Target, an electron transfer flavoprotein alpha/beta-subunit N-terminal domain from Pseudomonadota: MKKQILVIAKCNKVEALRVGVGLTLLNDAVQIDVLGGIEDSPEIREQLEVVDFAEIPYALLDESASAYSRLAADVLRADVVYVI

Starting binder, a 126-residue nanobody: QVQLVESGGGLVQAGGSLRLSCAASGRTSGILLMGWFRQAQGKEREFVATIQLNLDKTYYTNSVKGRFTISRDDATNTVYLQMNSLKPEDTAIYYCAAARIVNLSSISRTSFYDYWGQGTQVTVSS

The site spanned a target strand (Y58, A59, L60), flanking loop residues (E55, P57, D62) and helical residues including R45, L48, E49, D52 and R70. The binder's CDR1 reached target D62, CDR2 met the helix carrying target D52, and CDR3 lay along the strand. Numbering is sequential in each chain, rather than by an antibody scheme. Every structure and binding verdict here came from computation, not experiment.

## Mutant 1: Q52K/K57R/R100E

The Q52K/K57R/R100E variant was dropped, being predicted to bind worse than the starting design. In CDR2, Q52 had hydrogen-bonded to target D52 and Y58, while K57 grazed target E49 and D52. In CDR3, R100 had skimmed the target strand and R70. The mutant could not be placed reliably, leaving the cause unresolved.

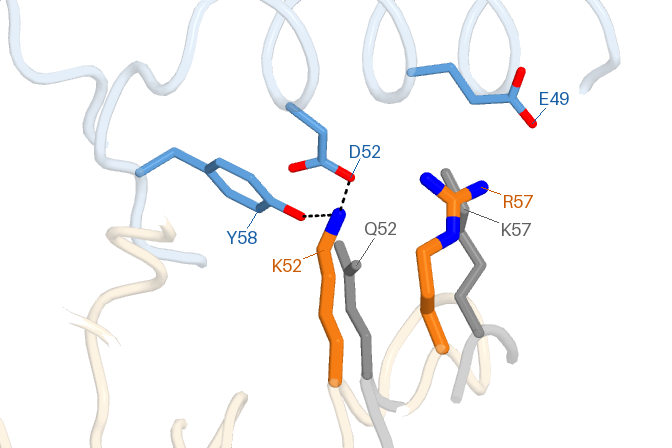
Q52K and K57R near target E49, D52 and Y58, with old side chains gray, new ones orange and target residues blue. Here and below, any dashes link polar atoms that lie close in one sampled model; the description keeps to bonds found in a majority of the models.

## Mutant 2: N103D/S105R

For N103D/S105R, the predicted effect on binding was favorable, and this mutant became the incumbent. These CDR3 positions still packed against target P57 and E55, respectively, and binder K57 gained a salt bridge to target D52. A positive arginine plausibly suited the acidic E55, although the two swaps were not tested separately.

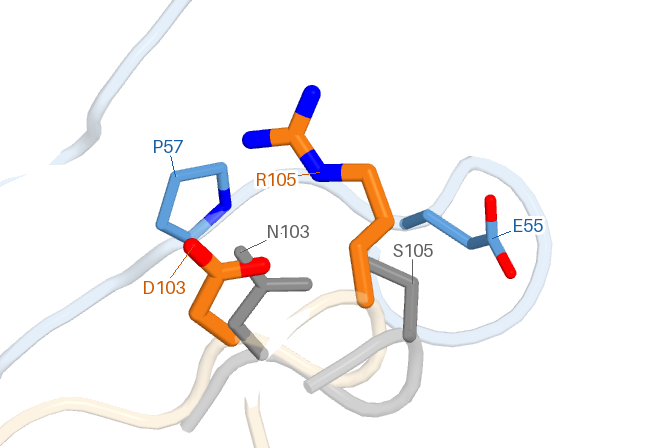
N103D and S105R with target E55 and P57.

## Mutant 3: R100Q/D103E

Under R100Q/D103E, predicted affinity went down. Q100, like the arginine before it, made only glancing contact, and E103 still rested on target P57. Elsewhere, binder I101 lost its packing on target R70, and binder R105 its packing on target E55. The pair may have unsettled neighboring parts of CDR3.

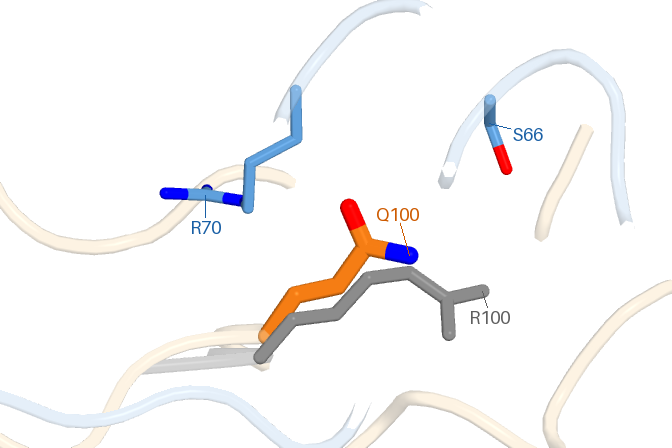
R100Q with target S66 and R70.

## Mutant 4: R100E/I101L

The R100E/I101L variant was expected to gain affinity and replaced the incumbent. Where R100 had only brushed the strand, E100 formed a salt bridge with target R70. Position 101 exchanged packing on R70 for packing on target Q31, P57 and Y58. Both the complementary charge and the new fit of the leucine could have contributed.

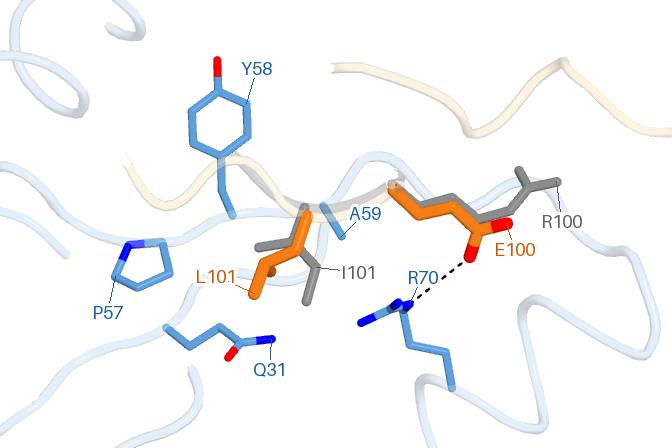
R100E and I101L with target Q31, P57, Y58, A59 and R70.

## Mutant 5: Q52R/R105S

Given Q52R/R105S, the binder was predicted to bind far worse. The swaps replaced the glutamine that hydrogen-bonded to target D52 and Y58 and the arginine that lay against target E55. No dependable model of the complex emerged, so neither could be singled out.

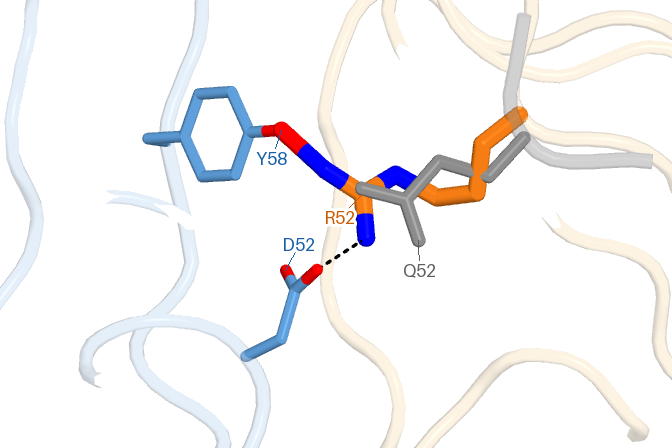
Q52R with target D52 and Y58.

## Mutant 6: V102M/D103M

The V102M/D103M variant was set aside for weaker predicted binding. M102 kept the valine's packing and backbone hydrogen bond with target Y58 and also reached target D52. M103 added target E55 to its contact with P57. However, binder L101 shifted from target Q31 and P57 toward R70, and binder K57 lost its salt bridge to target D52. The longer side chains apparently made new contacts at the expense of established ones.

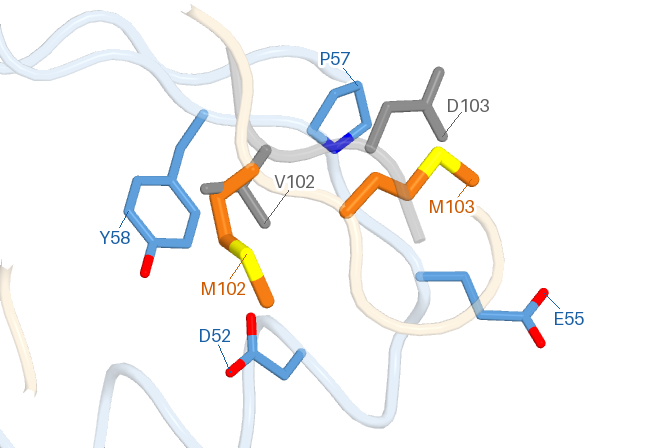
V102M and D103M with target D52, E55, P57 and Y58.

## Mutant 7: E100S/L104S

The computed effect of E100S/L104S on binding was unfavorable. S100 lacked the salt bridge to target R70 and only grazed target D62. L104 had packed on target D52, whereas S104 packed on target Y58 and hydrogen-bonded to its backbone. The whole binder sat differently, suggesting that one or both of the original side chains had helped to orient it.

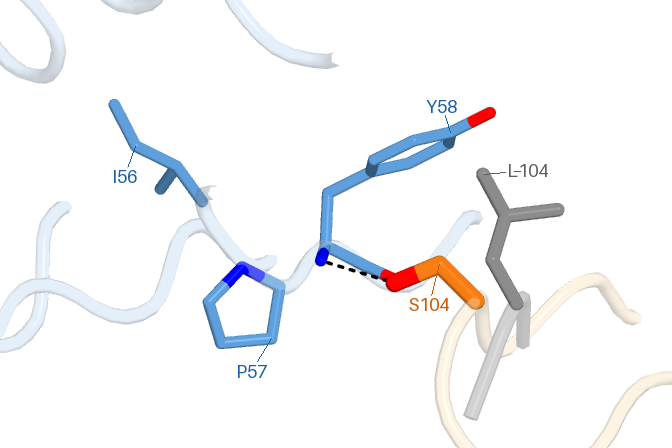
L104S with target I56, P57 and Y58, the old binder superimposed on the new pose.

## Mutant 8: S29R

Under S29R, predicted affinity held roughly steady, and the incumbent stayed. In CDR1, the serine's hydrogen bond to target D62 gave way to a faint contact, and no salt bridge formed despite the opposite charges. Binder L55 gained packing on target R45, while binder L101 lost it on target Q31.

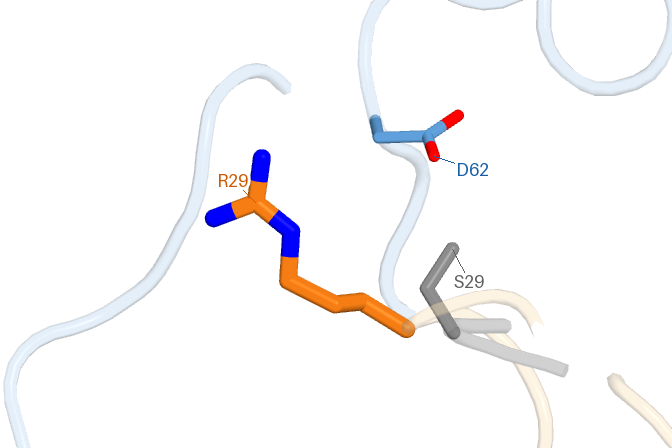
S29R with target D62.

## Mutant 9: F112L

The F112L variant was predicted to gain affinity and became the incumbent. Neither phenylalanine nor leucine at this CDR3 position touched the target consistently, so contacts did not explain the result. An indirect effect on loop shape was one possibility.

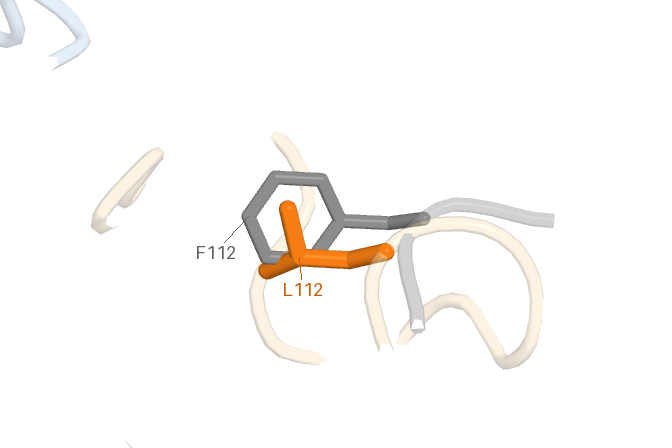
F112L, with no target residue near enough to be drawn.

## Mutant 10: N54T

With N54T, the binder was expected to bind about as well as before, and the swap was not retained. Threonine preserved the asparagine's hydrogen bond from CDR2 to target Y58, so either small polar residue seemed adequate. Added packing by binder R27 on target S64, and by binder L55 on target E49 and D52, brought no clear benefit.

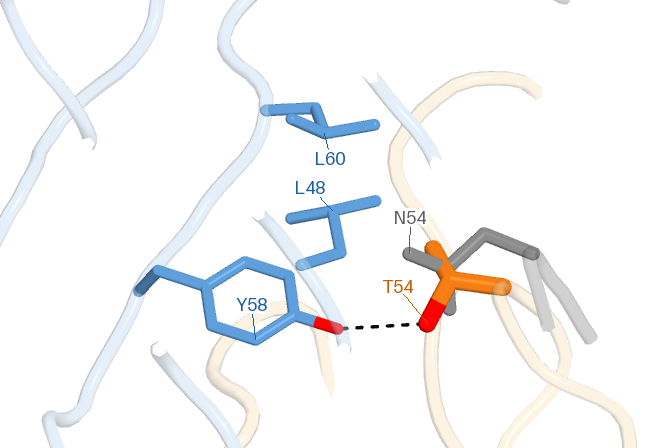
N54T with target L48, Y58 and L60.

## Mutant 11: L101F

The L101F variant was rejected, its modelled binding being weaker. Phenylalanine kept the leucine's contacts with target Q31, P57 and Y58 and added A59, but binder E100 lost its salt bridge to target R70. The larger ring probably disturbed that neighboring charge pair, a cost its extra packing did not repay.

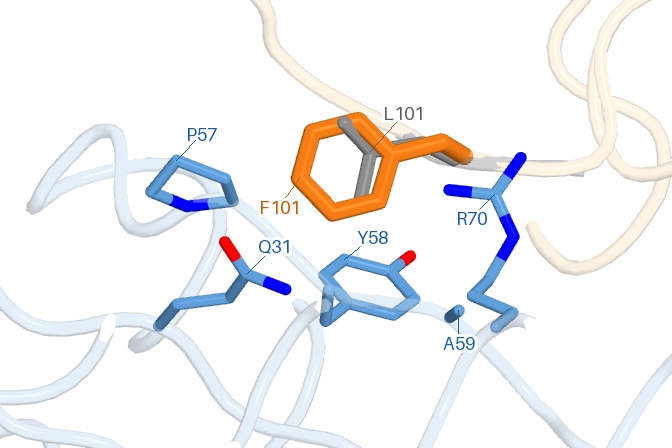
L101F with target Q31, P57, Y58, A59 and R70.

## Mutant 12: N54L/K57R/V102T

For N54L/K57R/V102T, the binding prediction was unfavorable. T102 reproduced the valine's contacts with target Y58. L54 packed on target Y58 and L60 but could not supply the asparagine's side-chain hydrogen bond. K57 had formed salt bridges with target E49 and D52, whereas R57 merely brushed E49. Binder Q52 also lost its hydrogen bond to target D52. Erosion of this polar network in CDR2 was the likeliest explanation.

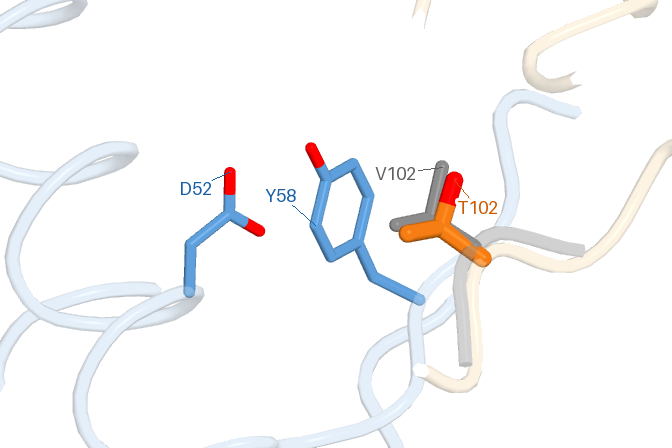
V102T with target D52 and Y58.

## Mutant 13: Q52K/R105S

Under Q52K/R105S, computed affinity fell. K52 kept the hydrogen bond to target Y58 and formed a salt bridge with target D52, but binder K57 lost its own bridge to that aspartate. S105 scarcely reached target E55, with which the arginine had both packed and formed a salt bridge. One new charge pair thus seemed insufficient to offset two lost.

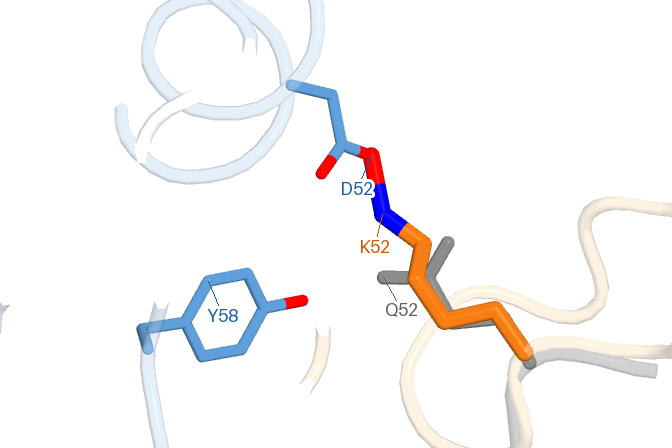
Q52K with target D52 and Y58.

## Mutant 14: S29G

The S29G variant was predicted to keep roughly the affinity of the incumbent, which remained in place. Glycine gave up the hydrogen bond to target D62 and made no stable contact. Together with S29R, this suggested that the bond contributed little.

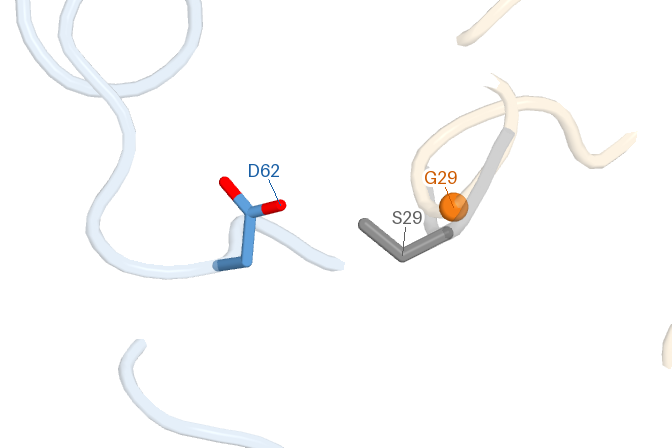
S29G with target D62.

## Mutant 15: L55I/L101W

Given L55I/L101W, the binder was expected to bind far worse. L55 in CDR2 had packed on target R45 and L48, and L101 on target Q31, P57 and Y58. The mutant had no trustworthy pose. Excess bulk at 101 would agree with L101F, but the altered branching at 55 could also have mattered.

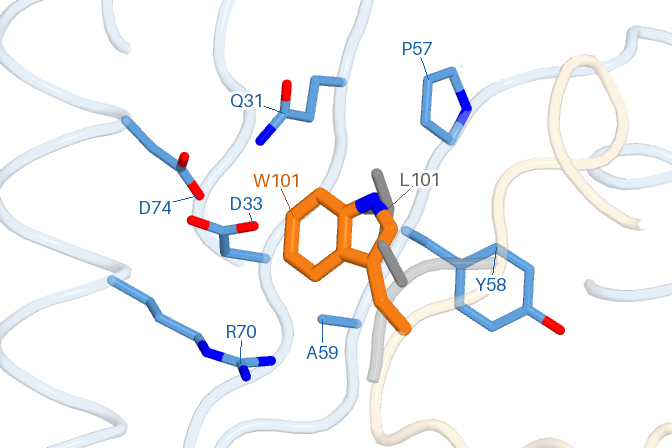
L101W with target Q31, D33, P57, Y58, A59, R70 and D74.

## Mutant 16: Q52K/L53F/N54T

The Q52K/L53F/N54T variant was kept as the incumbent, with stronger predicted binding. K52 replaced the glutamine's two hydrogen bonds with a salt bridge to target D52. T54 retained the hydrogen bond to target Y58 and added packing on target L48, while binder L55 gained target E49. Position 53 made no lasting contact before or after.

Unlike the earlier Q52K mutants, this one retained the salt bridges of both binder K57 and R105, which may explain the difference. N54T alone had been about neutral, so the gain could be assigned only to the combination.

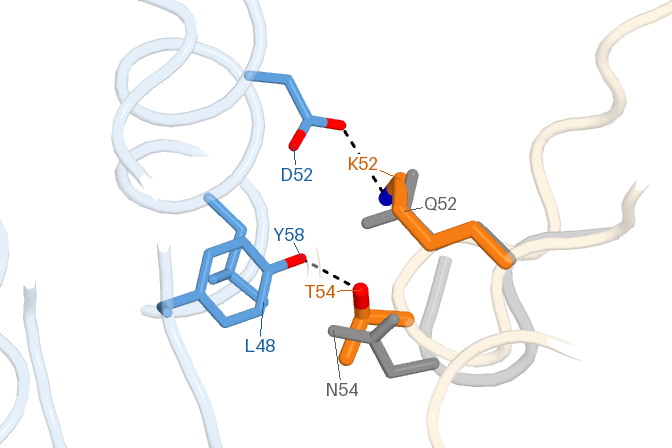
Q52K and N54T with target L48, D52 and Y58.

## Mutant 17: G30R/L55P/V102L

The predicted effect of G30R/L55P/V102L on binding was strongly unfavorable. G30 in CDR1 had only grazed target L60, whereas R30 formed a salt bridge with target D62, hydrogen-bonded to S64 and S66, and packed on L61 and A67. L102 kept the valine's contacts with target Y58. However, P55 abandoned the leucine's packing on target R45, L48 and E49, barely reaching D52. Binder T54 lost its hold on target L48 and Y58, and binder S29 its bond to target D62. Proline, which restricts the backbone, may have distorted CDR2, outweighing the new CDR1 contacts.

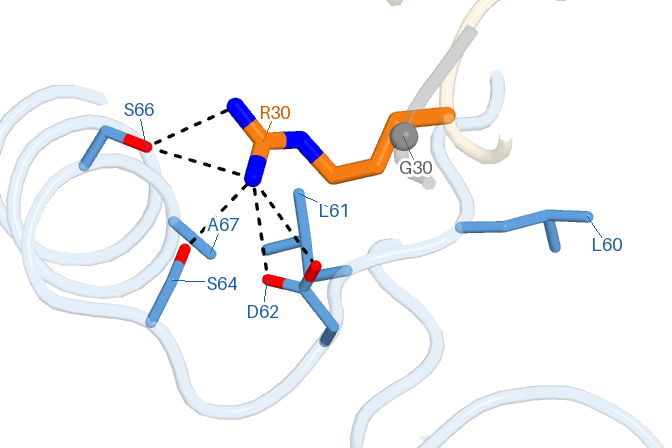
G30R with target L60, L61, D62, S64, S66 and A67.

## What the predictions favored

Mutant 16 was the best design overall, carrying Q52K/L53F/N54T/R100E/I101L/N103D/S105R/F112L. It had a confidently modelled interface and was predicted to bind far better than the starting nanobody.

Final sequence: QVQLVESGGGLVQAGGSLRLSCAASGRTSGILLMGWFRQAQGKEREFVATIKFTLDKTYYTNSVKGRFTISRDDATNTVYLQMNSLKPEDTAIYYCAAAELVDLRSISRTSLYDYWGQGTQVTVSS

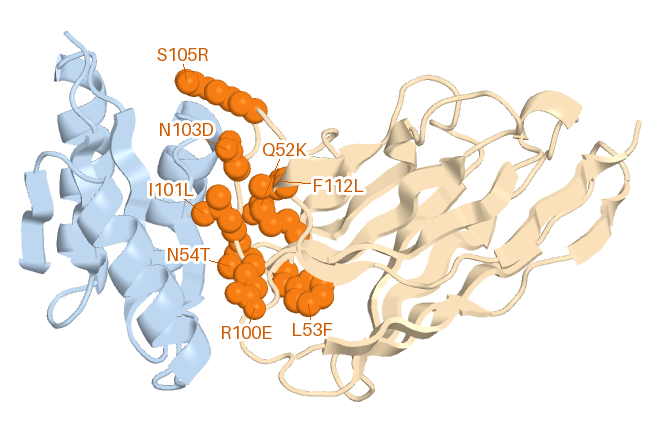
The final complex, with the target pale blue, the binder pale orange and side chains that differ from the start as orange spheres.

The predictions favored a packed center surrounded by complementary charges. At the center, binder L32, L101 and V102 covered the target's P57 to L60 segment, V102 pairing its backbone with Y58. Binder D103 rested on target P57, and binder L104 on target D52. Against the helix, the preferred arrangement was leucine at binder 55 and a small hydrogen-bonding residue at 54.

Around this center, the models favored lysines at binder 52 and 57 for the target's acidic E49/D52 patch, arginine at 105 for target E55, and acids at 100 and 114 for target R70. Binder 29 was tolerant, and leucine at 112 helped without direct contact.

The clearest swap to avoid was phenylalanine at binder 101. Tryptophan there, larger residues at 102, isoleucine or proline at 55, arginine at 52 or 57, and serine at 100, 104 or 105 were also suspect, though tested only in combinations. Overall, the predictions favored side chains that added contacts while leaving neighboring salt bridges and packing intact.